# Side-chain changes in a minibinder against an archaeal ArsR family regulator

The site on this archaeal ArsR family transcriptional regulator posed a problem of mixed chemistry. Its largely helical surface placed leucine, alanine, glycine and aromatic residues among lysines, arginines and acidic groups. A binder had to cover nonpolar surface while leaving polar groups with either a partner or access to water.

Target sequence: MLFVSEEALKKLGFVLASKYRVEIVRQLALSPMTPSQIARRTGIHISHVSLTLRDLAKENIVRCVNPERKKGRLYILTDTGKWIAKRVMMMKK

The starting minibinder had 84 residues, with two helices joined by a long, proline-rich loop.

Starting binder sequence: QLSKKEIKLIKKRKKLLKDFIRFWKENNRRNEEAARRYAAGGGAGGDDDDDDAPAPPPPPPTYTQEEFVEDVIPVFLLALLELQ

The predicted pose of the binder on its target:
Amino acid sequence: MLFVSEEALKKLGFVLASKYRVEIVRQLALSPMTPSQIARRTGIHISHVSLTLRDLAKENIVRCVNPERKKGRLYILTDTGKWIAKRVMMMKK
Amino acid sequence: QLSKKEIKLIKKRKKLLKDFIRFWKENNRRNEEAARRYAAGGGAGGDDDDDDAPAPPPPPPTYTQEEFVEDVIPVFLLALLELQ
Repeated sequence: MLFVSEEALKKLGFVLASKYRVEIVRQLALSPMTPSQIARRTGIHISHVSLTLRDLAKENIVRCVNPERKKGRLYILTDTGKWIAKRVMMMKK
Repeated sequence: QLSKKEIKLIKKRKKLLKDFIRFWKENNRRNEEAARRYAAGGGAGGDDDDDDAPAPPPPPPTYTQEEFVEDVIPVFLLALLELQ
């Protein structure tokens, strides 16, 4: 049985309050992706994708697996991000 | 009959939900205001005729109140019930 903390709920609320955060978390639940891949799949402007990923990374919801590269930075969900993604995938669109 | 522990948990859940709704309302209001300014061109639009700088991207979309109530809140509520 999984117990949910206040911190986890606040991060879930943080994601749920933004359509961009929801959509990016959904995409990363499918596979690791670069910002360009996310932008192409979602139609979100690349500048918004980049800023949204930065915010999600600050909250430890996503992580860049190759931060030393300037191009082709690949993002994944953390364990917290996977927990959030399960709930986001339950949303009606 | 509810124990003191159960009463504390109910109050904590109510507070977290209230805080989430307040957070969403304030964020949504800011984004709607930004969208109105973008649509009106009021930010900096009047003096850019000679500048070929790319147009700024539109502000992030917001949830309607119906979307928030029907799509967002149920997800948060289900997670909130798992709080220990």

All structures and effects on binding were computed, and none was measured. Each step was made on the best design so far, called the baseline, and compared with it. Changes always refer to the binder, and target residues are labelled as such.

## Helix 1 and its neighbors at the interface

Step 1 made the change F23I in helix 1, where the phenylalanine had rested against target A17. The change was expected to enhance affinity and entered the baseline. I23 only grazed target A17, while binder L16 gained contact with target K10 and binder K12 lost contact with target E6. The smaller side chain may have let the helix settle differently, although the contacts gave no clear explanation.

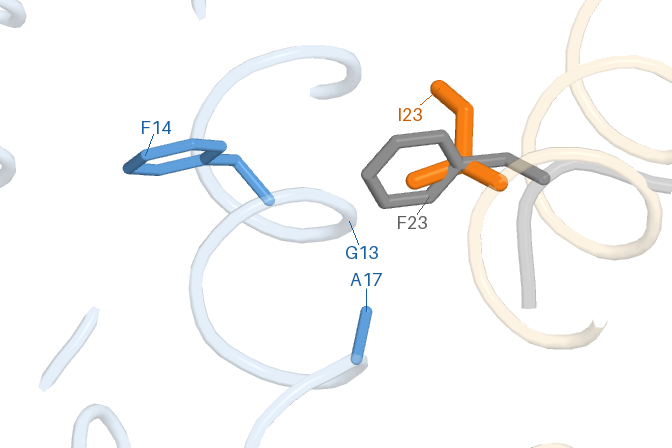
F23I beside target G13, F14 and A17, with the old side chain in gray, the new one in orange and target residues in blue. In every panel, a dashed line is a polar contact in that particular model; the text goes by what most predictions agree on, which may be fewer bonds.

Step 2 combined L16K, Y63L and A79I. Binder L16 had touched target E6 and K10, and A79 had lain at the edge of contact with target V4, L9, L12, W83 and R87. In the loop, Y63 had hydrogen-bonded to the backbone of target L16 and covered target A17, S18 and K19. The combination was predicted to be severely damaging and was dropped. No reliable bound arrangement emerged. Loss of the tyrosine's ring and hydroxyl was one plausible cause, but it could not be separated from the other changes.

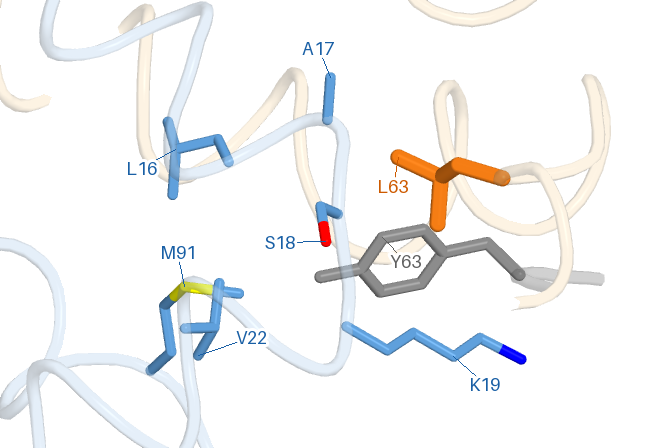
Y63L with target L16, A17, S18 and K19.

In step 3, N27M replaced a helix 1 asparagine that lay against target A17 and hydrogen-bonded to its backbone, while L80Y replaced a helix 2 leucine touching target L9. Affinity was expected to fall sharply, so the baseline stood. The binder shifted, with M27 meeting target G13 and Y80 remaining on target L9. Binder R22, R30 and N31 found new partners, but binder L16 and F20 lost contacts. The missing hydrogen bond, the bulkier ring or both may have displaced helix 1.

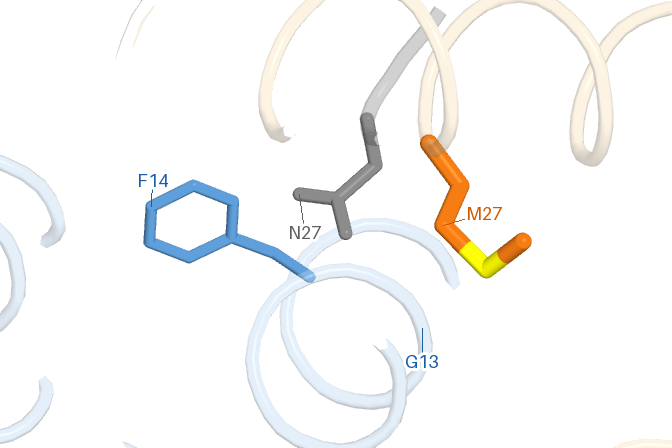
N27M near target G13 and F14, with the old binder laid onto the new pose.

## The loop and the C-terminal segment

Step 4 introduced K18E, F20A and P57V. Binder K18 had no persistent partner, F20 had covered target G13 and L16, and P57 had lain against target H45 and H48. The set was predicted to be tolerated but brought no gain and was not kept. E18 remained free, A20 scarcely reached target G13, and V57 retained both histidines. The ring at position 20 thus seemed dispensable, unless another change offset its loss.

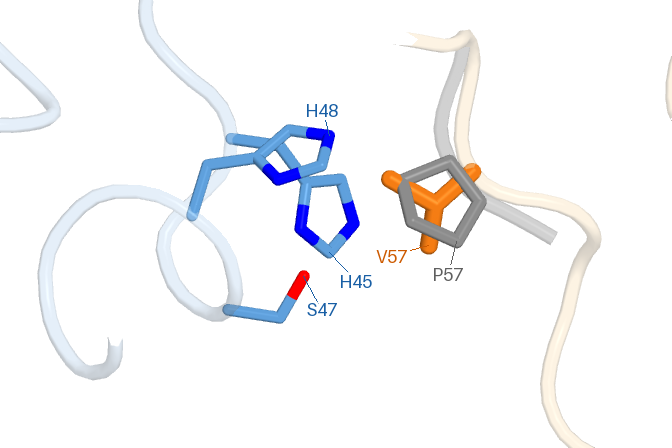
P57V beside target H45, S47 and H48.

Near the C terminus, step 5 made L83Q at a leucine that had contacted target S5 and L9. This change was expected to reduce affinity and was discarded. Q83 lay against target V4 and L9, nonpolar neighbors that probably suited an amide less well than a leucine.

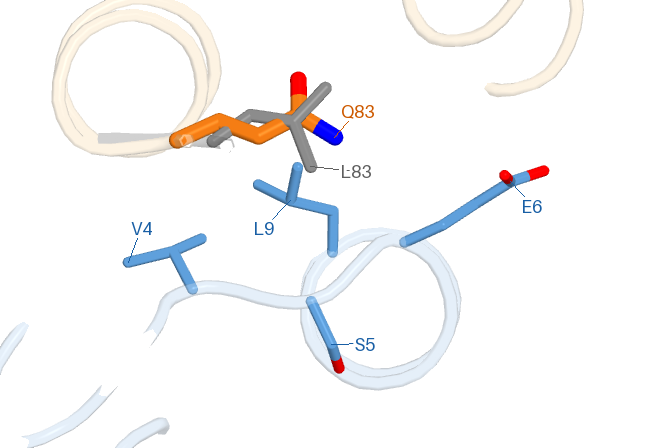
L83Q with target V4, S5, E6 and L9.

Step 6 paired V75W with F76Y in helix 2. The valine had sat against target L16, R87 and M91, and the phenylalanine against target L9, L12, G13 and L16. The pair was predicted to be damaging and was not retained. W75 touched target M90 and M91, giving up the valine's other partners. Y76 kept the old ring's contacts and added a hydrogen bond to the backbone of target L9. The tryptophan may have been too large, or the new bond may not have repaid the cost of removing water from a hydroxyl.

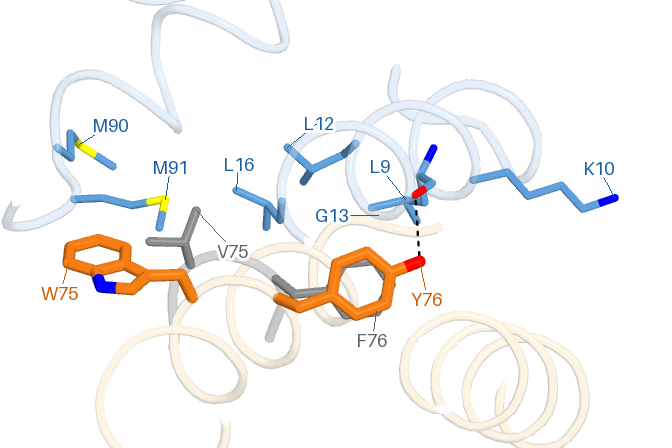
V75W and F76Y among target L9, L12, G13, L16, M90 and M91.

Step 7 brought together P57I, at the proline touching target H45 and H48, and D71N, at a helix 2 aspartate that only brushed target M91 and K92. Predicted to be advantageous, both changes were carried forward. I57 kept the histidine contacts, while N71 settled against target M91 and K92 and hydrogen-bonded to the lysine's backbone. An amide can donate a hydrogen bond where a carboxylate cannot, which may have helped, but neither change was tested alone.

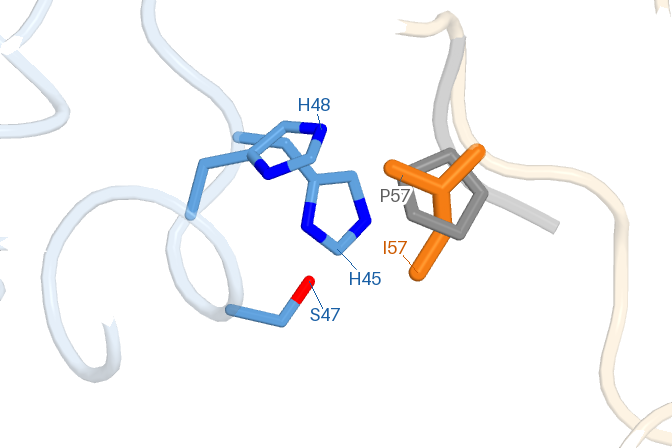
P57I beside target H45, S47 and H48.

Step 8 comprised N71R, F76M and E82F. N71 had engaged target M91 and K92, and F76 had covered target L12, G13 and L16. E82 had touched target V4 and formed a salt bridge with target R87. Together the changes were expected to reduce affinity, and none was kept. R71 reached target K92 and K93 without the hydrogen bond, and M76 touched target L9, L12 and L16 but left the glycine. F82 traded the salt bridge for contact with target L2 and a backbone hydrogen bond to target V4. The new interactions apparently did not make up for those lost.

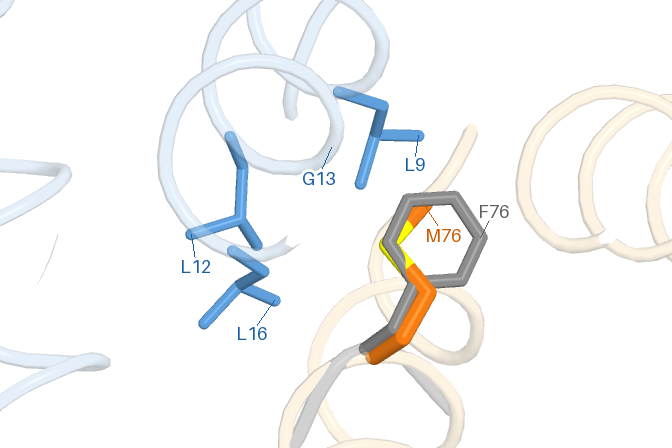
F76M with target L9, L12, G13 and L16.

In step 9, K12R, P61V and L80I altered residues that had touched target E6, target K19 and Y20, and target L9, respectively. The result was predicted to be damaging, leaving the baseline unchanged. R12 formed a salt bridge with target E6, the V61 backbone hydrogen-bonded to target Y20, and I80 stayed on target L9. However, the losses included the backbone hydrogen bond from binder T62 to target K19. Removing a proline may have loosened the loop, though its share of the effect was unknown.

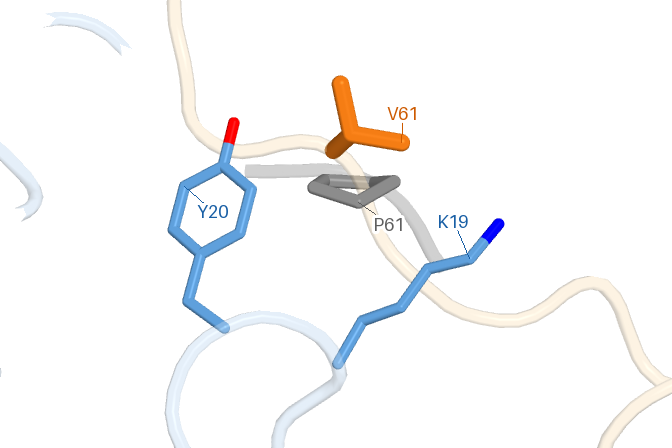
P61V next to target K19 and Y20.

Step 10 joined P60I with V75D. P60 had rested on target Y20 and H48, and V75 on target L16, R87 and M91. A large reduction in affinity was expected, and the pair was rejected. I60 preserved the proline's contacts, but D75 held only target M91, and binder N71 lost its hold on target M91 and K92. Placing a carboxylate in a mostly nonpolar setting was a likely cause, possibly compounded by a more flexible loop.

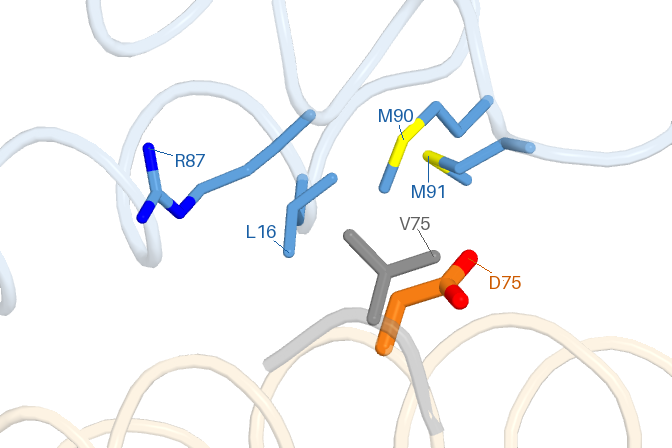
V75D with target L16, R87, M90 and M91.

## The helical faces and the termini

Step 11 made I23F, returning phenylalanine to the position where isoleucine had skimmed target A17. The reversal was predicted to be damaging, and I23 stayed. F23 contacted target F14 and A17, so fuller contact did not mean a better design. As in step 1, the ring appeared to fit this version of the binder less well.

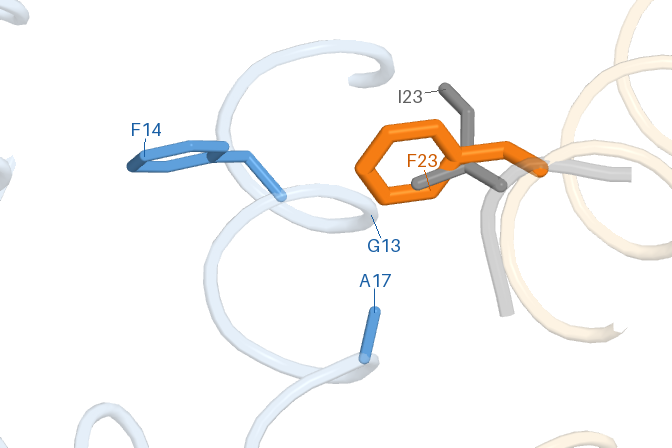
I23F near target G13, F14 and A17.

Step 12 introduced Q1H, T62S and Q84P. Binder Q1 had no lasting contact, the T62 backbone had hydrogen-bonded to target K19, and Q84 had touched target F3. Predicted affinity was essentially unchanged, and the baseline was retained. H1 stayed free and P84 only brushed target V4. S62 kept the hydrogen bond, consistent with an interaction that did not depend on the threonine's methyl group.

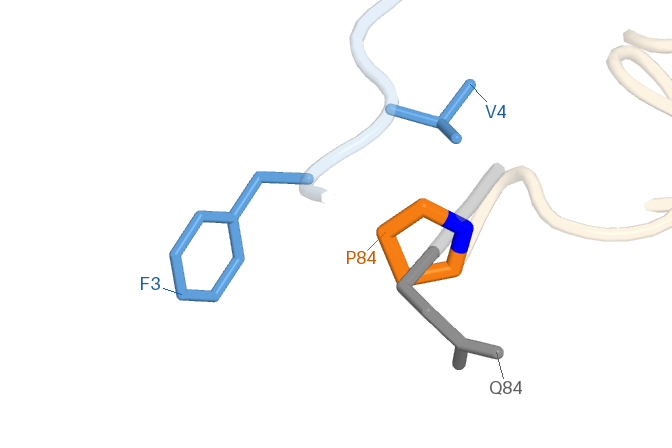
Q84P beside target F3 and V4.

With L80W, step 13 enlarged the helix 2 leucine that rested on target L9. The change was expected to reduce affinity and was set aside. W80 still touched target L9, and binder K12 gained a salt bridge with target E6, but binder F76 lost contact with target L12. The bulky indole may have disturbed the seating of helix 2.

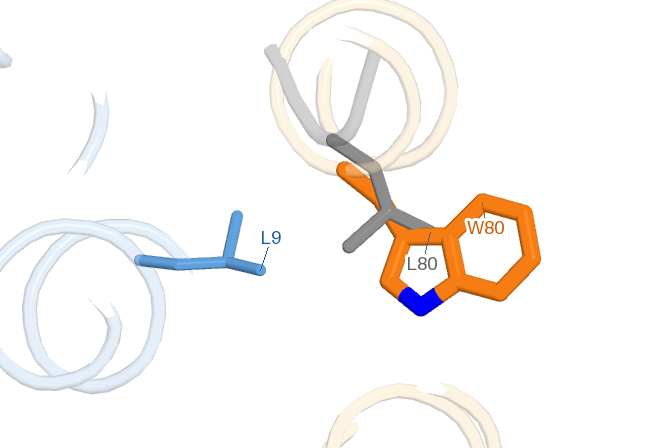
L80W with target L9.

Step 14 made V72H at a helix 2 valine lying against target L16. Histidine was predicted to be damaging here and was not adopted. H72 touched target M91 and hydrogen-bonded to the backbone of target L16, while binder Y63 lost its own bond to that backbone. Binder N71 also lost its bond to target K92. The histidine seemed to gain its interactions at its neighbors' expense.

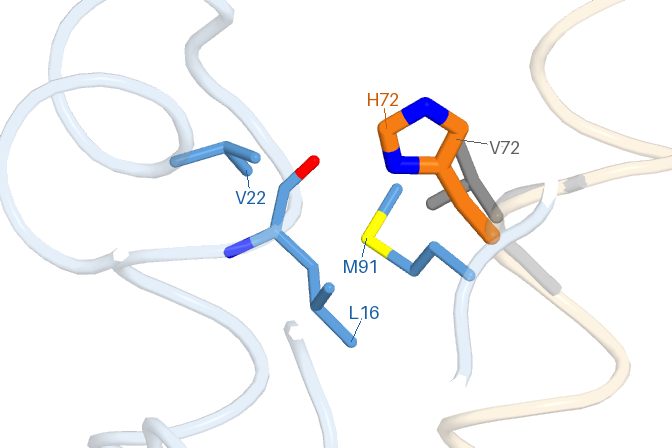
V72H among target L16, V22 and M91.

In step 15, Q1M changed the N-terminal glutamine, which had no regular partner on the target. The change was predicted to be neutral and was not carried forward. M1 likewise made no stable contact, suggesting that this position lay outside the interface.

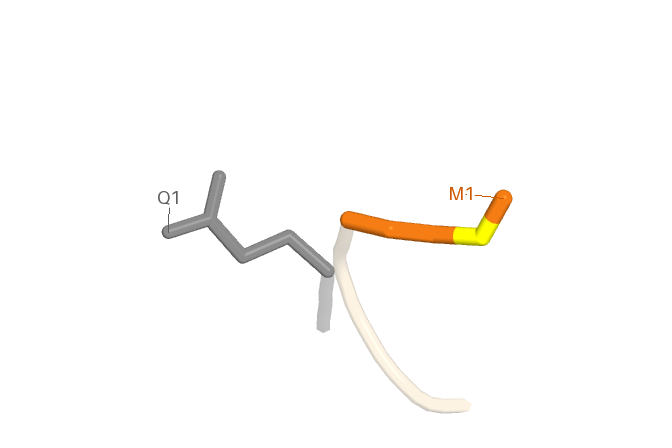
Q1M, with no target residue close enough to be drawn.

Step 16 combined I23F, V72A and A79P. I23 had grazed target A17, V72 had touched target L16, and A79 had only just reached target V4, L9, L12, W83 and R87. The combination was expected to enhance affinity and became the baseline. P79 now fitted against target V4, L9 and W83, A72 made only marginal contact, and F23 lay across target K10, G13 and F14. Binder N27 gained contact with target S18, and binder R30 formed a salt bridge with target D55 despite approaching the like-charged target R21. Binder N71 lost its contacts.

Because I23F alone had been unfavorable, the benefit appeared to depend on one or both helix 2 changes. Proline often bends a helix, and together with the smaller residue at position 72 it may have let both helices sit differently.

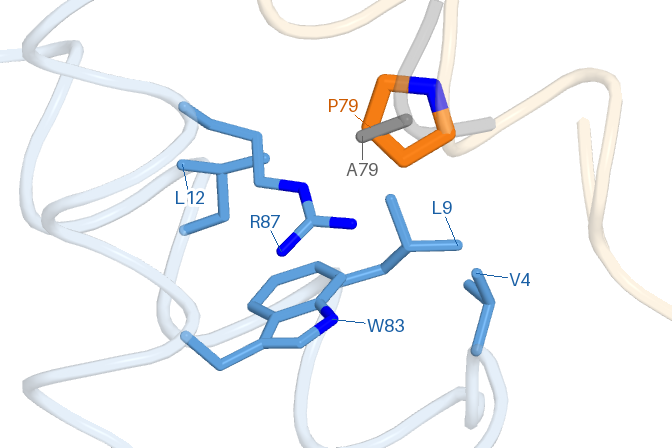
A79P with target V4, L9, L12, W83 and R87.

## The binder's aromatic contacts

Step 17 paired F23L with L80I. The phenylalanine had spanned target K10, G13 and F14, and the leucine had touched target L9. The pair was predicted to be strongly damaging and was dropped. L23 reached only target G13, and I80 had no stable partner. Binder W24, T62 and F76 also lost interactions. Poorer shape matching on both helices may have loosened the wider interface, suggesting that the best residue at position 23 depended on its surroundings.

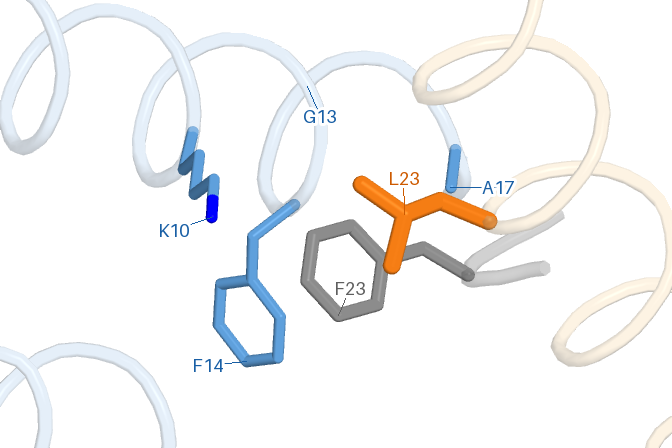
F23L near target K10, G13, F14 and A17.

Step 18 introduced N27D, V75H and F76Q. N27 had touched target A17 and S18 and hydrogen-bonded to the alanine's backbone. V75 had contacted target L16, R87 and M91, and F76 had covered target L9, L12, G13 and L16. These changes were expected to reduce affinity greatly and were rejected. The variant could not be placed on the target with confidence. Polar groups on the nonpolar face of helix 2 and the loss of a hydrogen-bond donor at position 27 were both plausible causes.

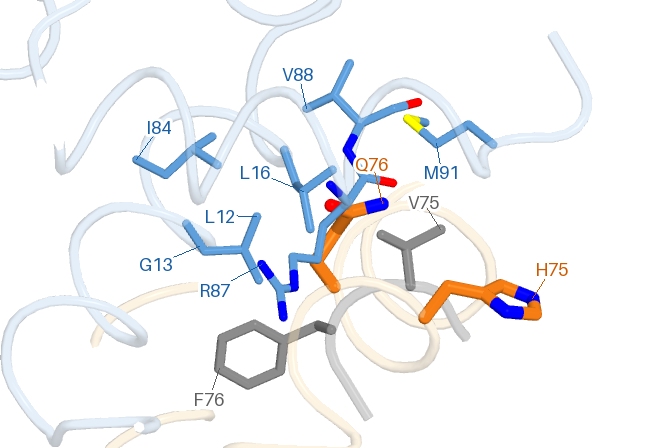
V75H and F76Q laid onto the earlier design's pose, near target L12, G13, L16, R87 and M91.

Step 19 made Y63V at the loop tyrosine that had hydrogen-bonded to the backbone of target L16 and lain over target A17, S18 and K19. This single change was predicted to be severely damaging, and the tyrosine stayed. V63 touched only target S18, and binder L16, F20 and W24 lost contacts, although binder N71 and V75 gained some. Valine lacked both the reach and the hydroxyl of tyrosine, which probably anchored the loop and helped position helix 1.

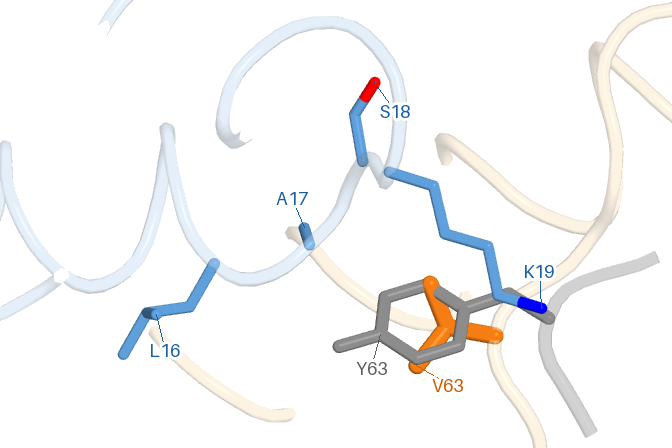
Y63V with target L16, A17, S18 and K19.

## The interface as a whole

The best design came from step 16 and was expected to have much higher affinity than the starting binder. It carried P57I, D71N, V72A and A79P, with position 23 restored to phenylalanine.

Final binder sequence: QLSKKEIKLIKKRKKLLKDFIRFWKENNRRNEEAARRYAAGGGAGGDDDDDDAPAPIPPPPTYTQEEFVENAIPVFLLPLLELQ

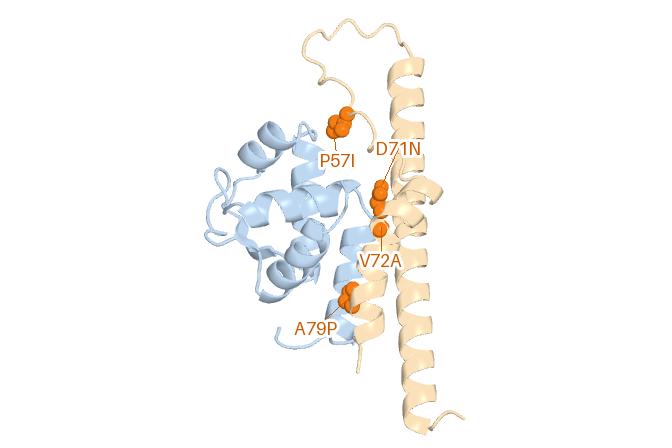
The final complex, with the target in pale blue, the binder in pale orange and side chains that differ from the start as orange spheres.

The predictions favored a closely fitted nonpolar face against target L9, L12, G13 and L16 and their surroundings. On the binder, this meant a compact valine at 75, phenylalanine at 76 and leucines at 80 and 83. Proline at 79, facing target V4, L9 and W83, was favored in combination with alanine at 72 and phenylalanine at 23. Without those helix 2 changes, isoleucine was preferred at 23.

Beside this face, the predictions favored side chains that hydrogen-bonded to the target backbone, most clearly tyrosine at 63 and, on less direct evidence, asparagine at 27. The preferred loop placed isoleucine at 57 and prolines at 60 and 61 along target Y20, H45 and H48. Binder R30 and E67 supplied salt bridges to target D55 and K19, though neither was tested, while positions 1, 18, 20, 62 and 84 appeared tolerant of the changes tried.

The predictions argued against polar replacements on the nonpolar face, large rings at 75 or 80, histidine at 72 and a shorter aliphatic residue at 63. New hydrogen bonds and salt bridges often failed to improve designs in which existing interactions were displaced.